The starting design is a nanobody (VHH) modelled against a bacterial cytotoxin, whose sequence here may cover just one domain.

Target sequence: MKIIRSPRFDRAYKKLPNEIKELFKNKFRLFISSNMKHPSLRVKRIKGTKDIWEASIGMNYRFTFQKIESNVNLRVIGGHKVVEKP

Starting design: EVQLVESGGGVVQPGGSLRLSCAASGFTFSSYFMYWYRQAAGIERELIASIDPGGTAYYVDSVKGRFTISRDNSENTMYLQMNSLRAEDTGLYYCAADDGPDLFKLSIDNFYWGQGTLVTVSS

Here is the predicted structure of the unmutated complex.
Amino acid sequence: MKIIRSPRFDRAYKKLPNEIKELFKNKFRLFISSNMKHPSLRVKRIKGTKDIWEASIGMNYRFTFQKIESNVNLRVIGGHKVVEKP
Amino acid sequence: EVQLVESGGGVVQPGGSLRLSCAASGFTFSSYFMYWYRQAAGIERELIASIDPGGTAYYVDSVKGRFTISRDNSENTMYLQMNSLRAEDTGLYYCAADDGPDLFKLSIDNFYWGQGTLVTVSS
């Protein structure tokens, strides 16, 4: 499995507060180590999209991703509004 | 050479307790993320608990409140205290370790793994 980051994800990540970046690092390690199944991540498919998923990192922050073959493509990270434009 | 050696498994009655240990060598233990995985017969190995270098723990729902993960960096050892054991807790328990220099290249295939210690919960 390979992680691919979009330019949109990278730009959003760089703008995050340092506290949220640390929270993401911890949650993303759980995301990988649990094969996306850890309950605290609340992984679910975003309704109205063709295979865009979201995962929670806490403090009302989340990231969106797609599973394409054996890859995970990270799309965006941010507050609750990321699900409106995932 | 990196080594992870689990111990403390055994046979216990439902409601009983066990304490598992994972002795680590060959790396800087205090900087590593540590994990307990469990594998029941015929099922994929599953994460049950993890602990970061700073001591923050995460648990899956099925063990939360019953199991406690901890680490002693001075002894290079991680622990899993298992209380209120149930038949469904039966399985092979693995210690795993990772320091992932690049978070986005992290893969469980590249973790260090122990050989496992067997826990059997039966009356």

All structures and outcomes are computed rather than measured, so every effect on binding is a prediction. Residues are numbered sequentially along each chain, not by an antibody scheme.

The nanobody sits against a largely helical surface. Its Phe33, Tyr35, Asp98, Leu103 and Leu106 surround target Arg29, while its Tyr35, Tyr37, Leu47, Ile108 and Phe111 meet target Ser33. Phe104 in CDR3 reaches a mostly hydrophobic patch, and CDR2 lies by target Leu30 and His38. Each candidate is made from and compared with the baseline, the best design so far.

What happens when binder Tyr35 to Val is tried in CDR1? The modelled interaction gets weaker. Tyrosine rests against target Arg29 and Ser33, and valine is probably too short to fill that space. The candidate has no reliable pose in which to check this, and Tyr35 stays.

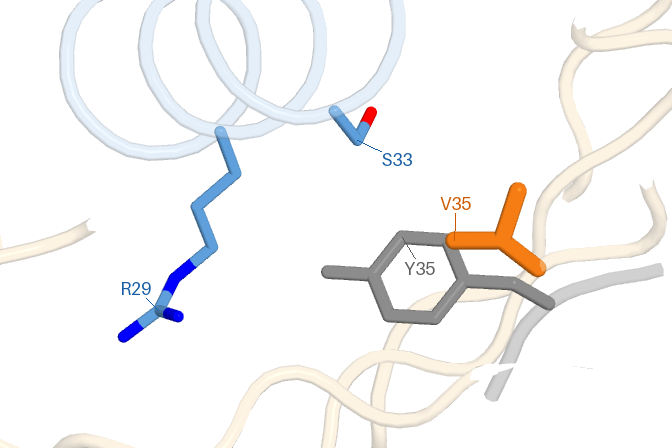
Tyr35 to Val beside target Arg29 and Ser33, with the old side chain gray, the new one orange and target residues blue. Here and below, any dashes link polar atoms that lie close in one sampled model; the text follows the consensus of the predictions, so the two can differ.

How does binder Tyr58 to Leu fare in CDR2? It performs about the same in silico and is not kept. Leucine lies against target Leu30 as tyrosine does, suggesting that this contact needs no aromatic ring. Elsewhere, binder Ile108 picks up target Ile32, while binder Asp61 leaves target Pro39.

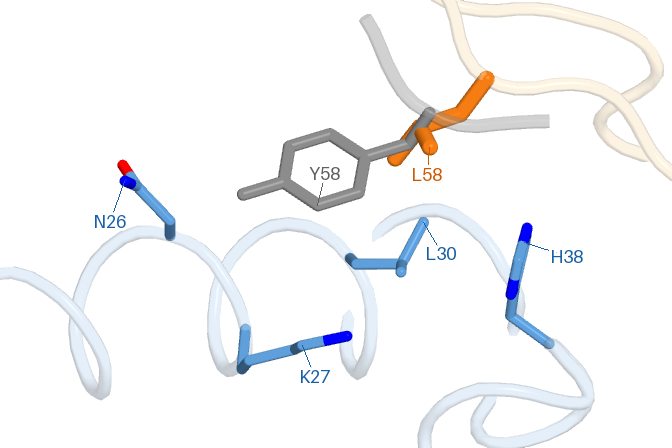
Tyr58 to Leu, with target Asn26, Lys27, Leu30 and His38.

What does binder Asp98 to Gln do in CDR3? The candidate underperforms in silico. Aspartate forms a salt bridge with target Arg29, a charge pairing that neutral glutamine cannot supply. That is the likely cost, although the candidate cannot be placed with confidence. Asp98 remains.

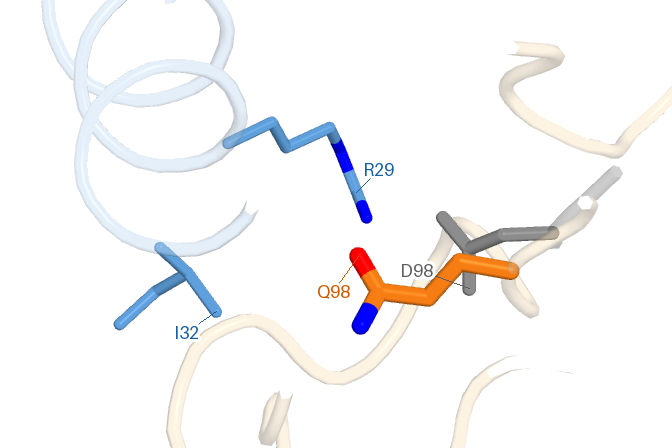
Asp98 to Gln, with target Arg29 and Ile32.

What about binder Tyr59 to Ser in CDR2? The modelled interaction is essentially unchanged, so the baseline stands. Tyr59 hydrogen-bonds to target His38 through its backbone, whereas serine makes no consistent contact. Binder Leu103 also loses target Arg29, and binder Ile108 loses target Ser33, without evident cost.

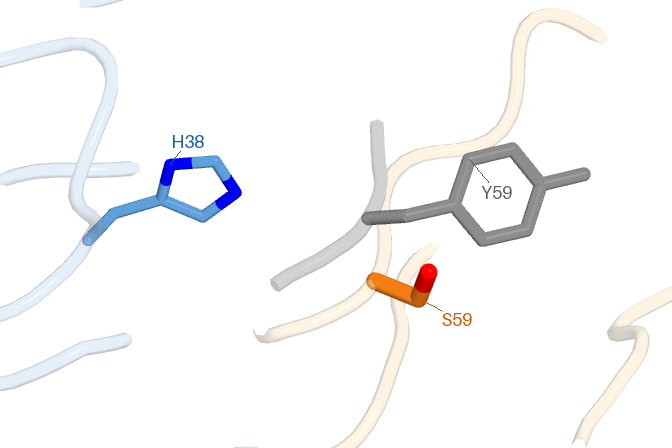
Tyr59 to Ser, with target His38.

And binder Tyr59 to Leu? This candidate also ties with the baseline in silico and is set aside. The backbone hydrogen bond gives way to a glancing contact with target His38. Together, the two replacements suggest that neither that bond nor the tyrosine ring contributes much.

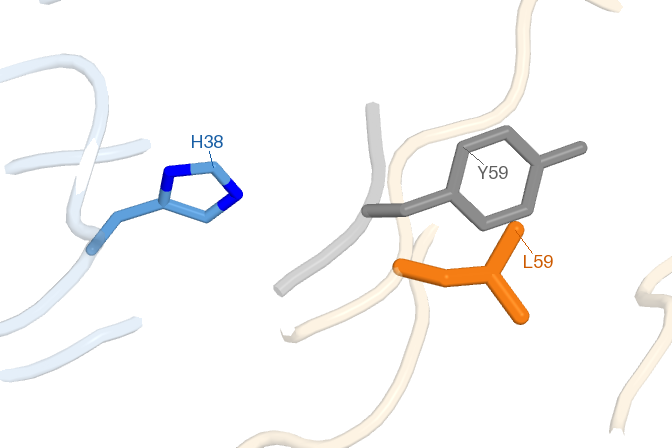
Tyr59 to Leu, with target His38.

What follows from binder Phe104 to Leu in CDR3? The modelled interaction weakens. Phenylalanine nestles among target Ile3, Arg5, Phe9, Phe24, Phe28 and Leu74. Leucine is hydrophobic too, but it is smaller and lacks a flat ring, so it may fill this aromatic patch poorly. No dependable pose emerges, and Phe104 stays.

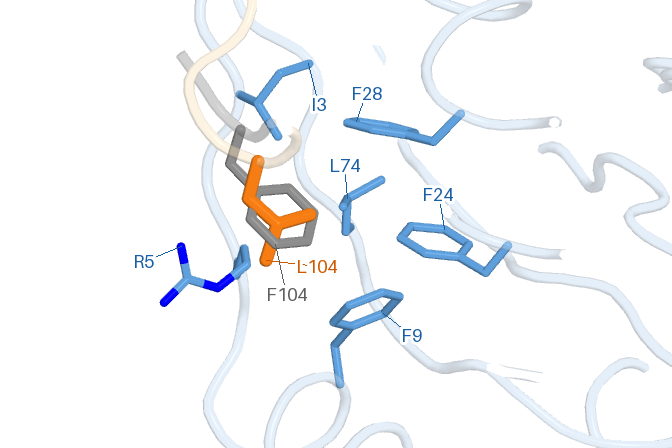
Phe104 to Leu, with target Ile3, Arg5, Phe9, Phe24, Phe28 and Leu74.

How does binder Phe111 to Asp, late in CDR3, compare? It underperforms by a wide margin in silico and is dropped. The phenyl ring covers target Ser33. Aspartate would remove that nonpolar cover and put a charge where it may be hard to solvate, though its contacts are unknown because the pose is uncertain.

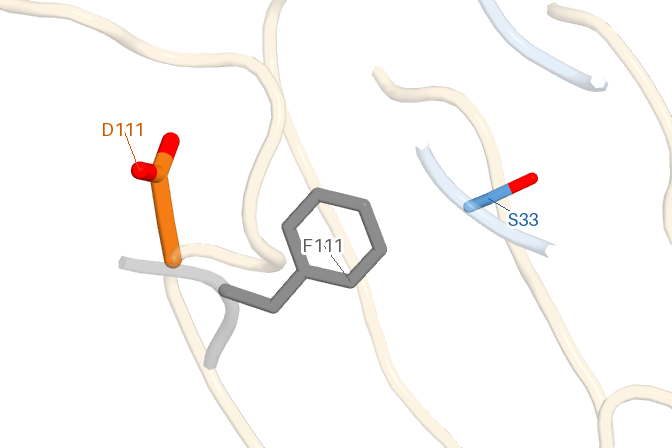
Phe111 to Asp near target Ser33, with the candidate laid onto the earlier design's pose.

What comes of binder Leu103 to Ile in CDR3? The modelled interaction gets much stronger, and this candidate becomes the baseline. Leucine touches target Phe24, Lys25, Phe28 and Arg29, while isoleucine keeps only Phe28 and Arg29. Binder Ile108 gains target Ile32, and binder Phe104 loses target Ile3. These contacts alone do not explain the gain. Isoleucine branches closer to the backbone, which may settle the loop into a better-fitting shape.

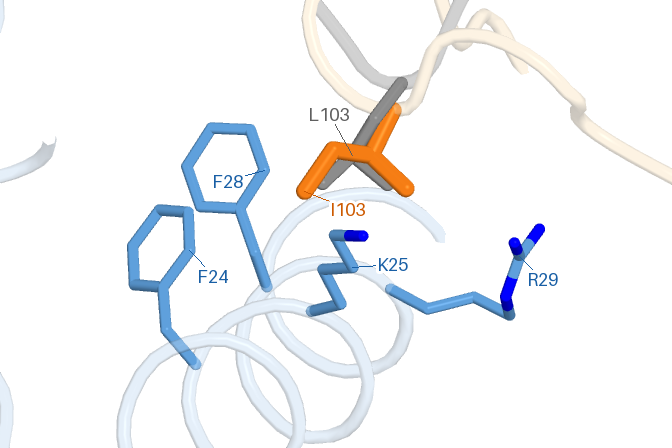
Leu103 to Ile, with target Phe24, Lys25, Phe28 and Arg29.

What if binder Ile103 to Glu and Ile108 to Met come together in CDR3? The pair greatly underperforms in silico, so both isoleucines stay. Glu103 hydrogen-bonds to target Tyr13 and lies against Lys25 and Phe28, but gives up Arg29. Met108 keeps target Ser33 and loses Ile32. A charge beside an aromatic surface could be costly, as could looser packing at 108, and this candidate cannot separate the two.

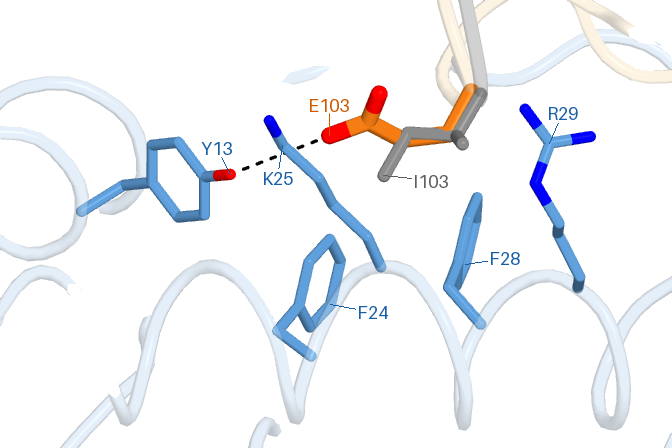
Ile103 to Glu, with target Tyr13, Phe24, Lys25, Phe28 and Arg29.

What is the effect of binder Asp99 to Glu in CDR3? The modelled interaction gets weaker. Aspartate only grazes target Arg29, glutamate finds no lasting partner, and binder Asp61 parts from target Pro39. So little direct contact hardly accounts for the result, but the shorter side chain may suit the loop's shape. Asp99 is retained.

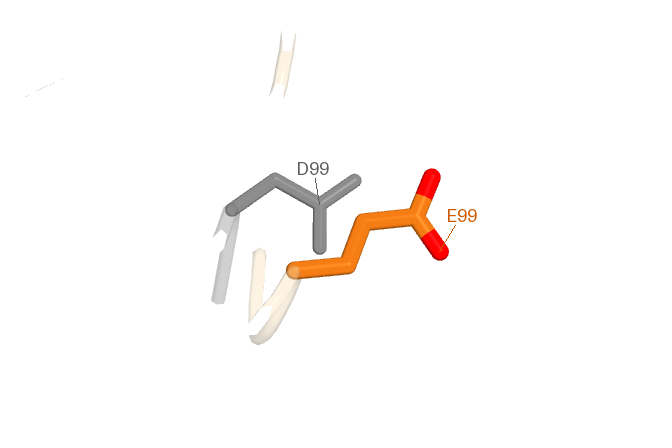
Asp99 to Glu, with no target residue close enough to be drawn.

How does binder Ile108 to Tyr turn out? It leaves the modelled interaction far weaker and is discarded. Isoleucine fits against target Ile32 and Ser33, whereas tyrosine merely brushes Ile32. Binder Asp61 again loses target Pro39. The long, rigid ring probably cannot tuck into a space suited to a compact aliphatic group.

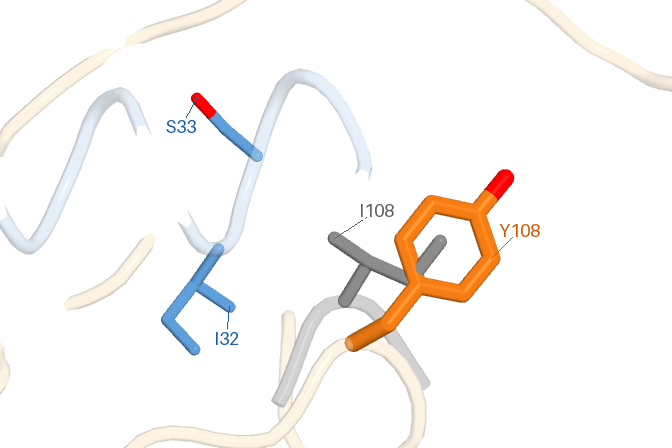
Ile108 to Tyr, with target Ile32 and Ser33.

What do binder Phe33 to His in CDR1 and Tyr58 to Ser in CDR2 do together? The candidate outperforms in silico, and both replacements enter the baseline. Histidine keeps a ring against target Arg29 and adds a hydrogen bond to it. Serine trades tyrosine's contact with target Leu30 for a hydrogen bond to target His38. Either polar pairing could help, but neither replacement can be credited alone.

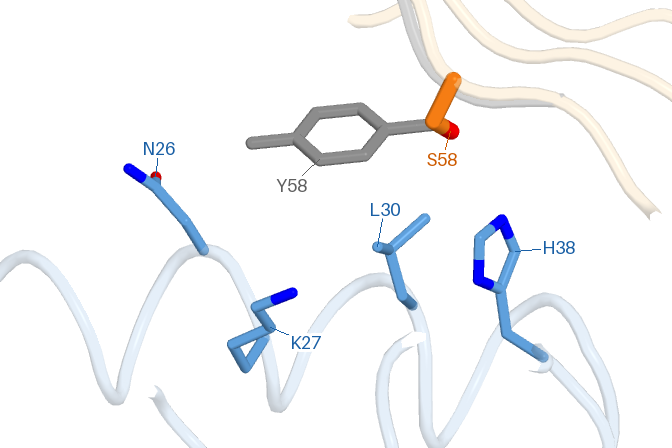
Tyr58 to Ser, with target Asn26, Lys27, Leu30 and His38.

What about binder His33 to Phe combined with Ser50 to Trp in CDR2? The modelled interaction gets much weaker, and neither is kept. Phe33 still touches target Arg29, without the hydrogen bond. Ser50 just skims target Leu30, while tryptophan leans on Arg29. Binder Tyr35 gains a hydrogen bond to that arginine, but binder Ser58 loses its bond to target His38, and binder Val60 and Asp61 leave target Pro39. The bulky indole may be prying this edge away.

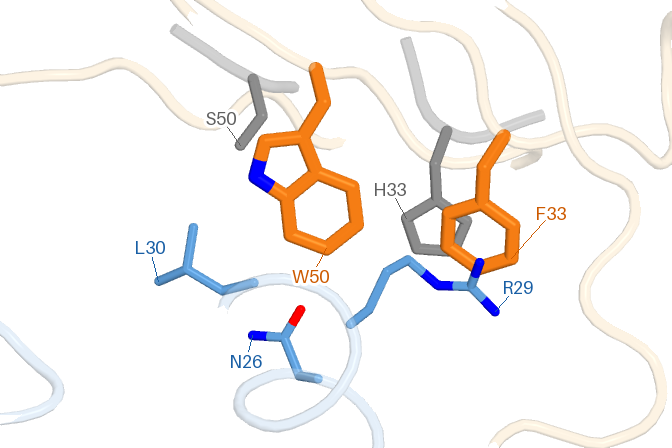
Ser50 to Trp and His33 to Phe, with target Asn26, Arg29 and Leu30.

How do binder Phe104 to Trp and Leu106 to Gln fare as a pair? They underperform severely in silico, leaving the baseline as it is. There, Phe104 contacts target Arg5, Phe9, Phe24 and Leu74, and Leu106 lies along target Arg29 and Ile32. Tryptophan may be too large, or glutamine too polar. With both CDR3 residues changed and no trustworthy pose, the cause stays open.

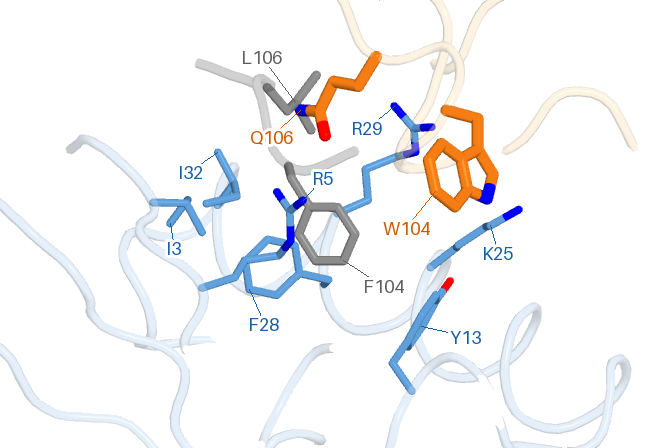
Phe104 to Trp and Leu106 to Gln laid onto the earlier design's pose, with target Ile3, Arg5, Tyr13, Lys25, Phe28, Arg29 and Ile32.

What happens with binder Gly100 to Glu in CDR3? The modelled interaction gets stronger, and Glu100 joins the baseline. Both residues hydrogen-bond to target Arg29 through the backbone. Binder Phe104 gains target Tyr13, while binder Ser58 loses its bond to target His38. No new salt bridge appears, so the benefit may come from a less flexible loop or from extra negative charge near the arginine.

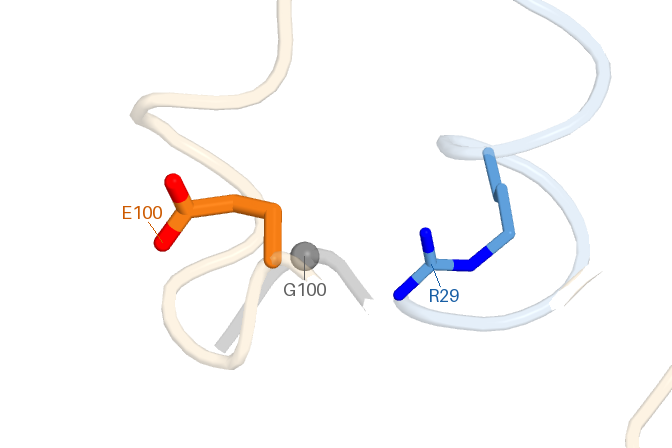
Gly100 to Glu, with target Arg29.

Where does pairing binder His33 to Phe with Ile103 to Pro lead? The candidate underperforms in silico and is not carried forward. Phe33 keeps contact with target Arg29 but lacks the hydrogen bond. Ile103 by now touches target Lys25, Phe28 and Arg29, of which proline retains only Lys25. Binder Phe104 exchanges target Tyr13 for Phe28. Proline may reshape the loop and cover less of the helix, though it is not tested alone.

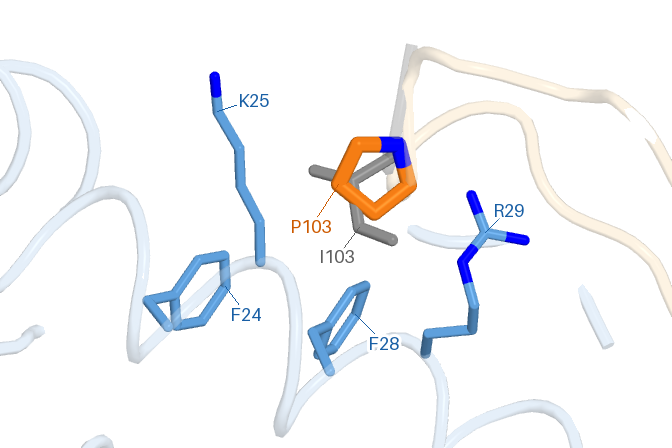
Ile103 to Pro, with target Phe24, Lys25, Phe28 and Arg29.

What does binder Phe104 to Leu do on this baseline? The modelled interaction becomes far weaker. Phenylalanine reaches target Arg5, Phe9, Tyr13, Phe24 and Leu74, whereas leucine meets Arg5, Phe24 and Phe28. Binder Ile108 also loses target Ile32. This supports the idea that the ring spans parts of the patch that leucine cannot, and Phe104 stays.

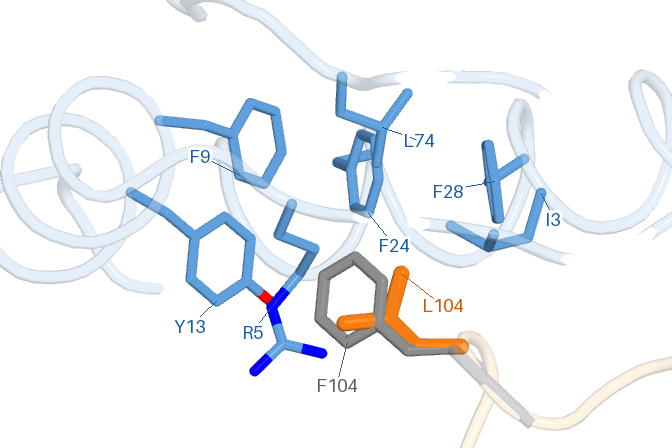
Phe104 to Leu, with target Ile3, Arg5, Phe9, Tyr13, Phe24, Phe28 and Leu74.

How does binder Tyr35 to Val behave in the present background? It underperforms heavily in silico and is dropped. Tyrosine rests on target Ser33, but valine holds no stable contact and the nanobody shifts position. Binder Phe104 loses target Tyr13, and binder Ile108 comes away from target Ile32 and Ser33. Tyr35 therefore seems to brace the wider interface.

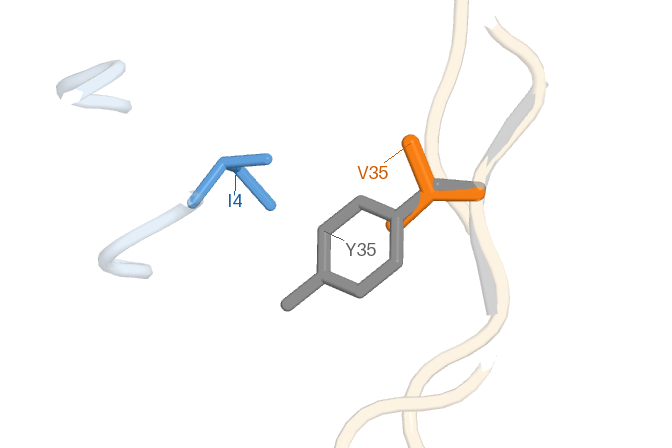
Tyr35 to Val, with target Ile4 and the old binder laid onto the new pose.

What does binder His33 to Phe do by itself? The modelled interaction holds about level, and His33 remains. Either ring lies against target Arg29, and losing histidine's hydrogen bond costs little. This points to Ser58, Trp50 and Pro103 as the likelier drivers in their respective pairs, although only the proline candidate shares this exact baseline.

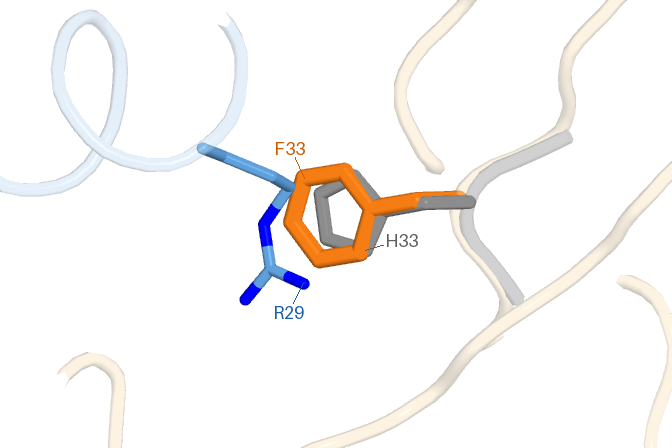
His33 to Phe, with target Arg29.

Which design comes out best overall? It carries binder Phe33 to His, Tyr58 to Ser, Gly100 to Glu and Leu103 to Ile. It far outperforms the starting design in silico, and its interface is predicted with confidence.

Final design: EVQLVESGGGVVQPGGSLRLSCAASGFTFSSYHMYWYRQAAGIERELIASIDPGGTASYVDSVKGRFTISRDNSENTMYLQMNSLRAEDTGLYYCAADDEPDIFKLSIDNFYWGQGTLVTVSS

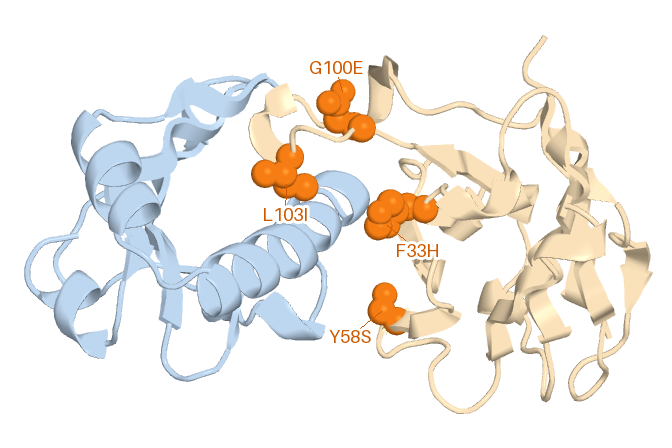
The whole final complex, with the target pale blue, the binder pale orange and side chains that differ from the start as orange spheres.

What, then, does this target want from a binder? The predictions favor phenylalanine at binder position 104, set into the patch of target Arg5, Phe9, Tyr13, Phe24 and Leu74. They also favor compact, branched isoleucines at binder positions 103 and 108 along the target helix, where binder Leu106 adds further nonpolar contact.

Around target Arg29, the preferred binder has Asp98 for the salt bridge, the short Asp99, glutamate over glycine at 100, and either histidine or phenylalanine at 33. Around target Ser33, it keeps the aromatic Tyr35 and Phe111, beside the untested framework contacts of Tyr37 and Leu47. Binder positions 58 and 59 appear more tolerant, with serine at 58 in the best design.

The predictions argue against shrinking binder positions 35 or 104, neutralizing 98, or putting aspartate at 111 or tyrosine at 108. Less directly, since they appear only in pairs, they also discourage tryptophan at 50 or 104, glutamate or proline at 103, glutamine at 106 and methionine at 108.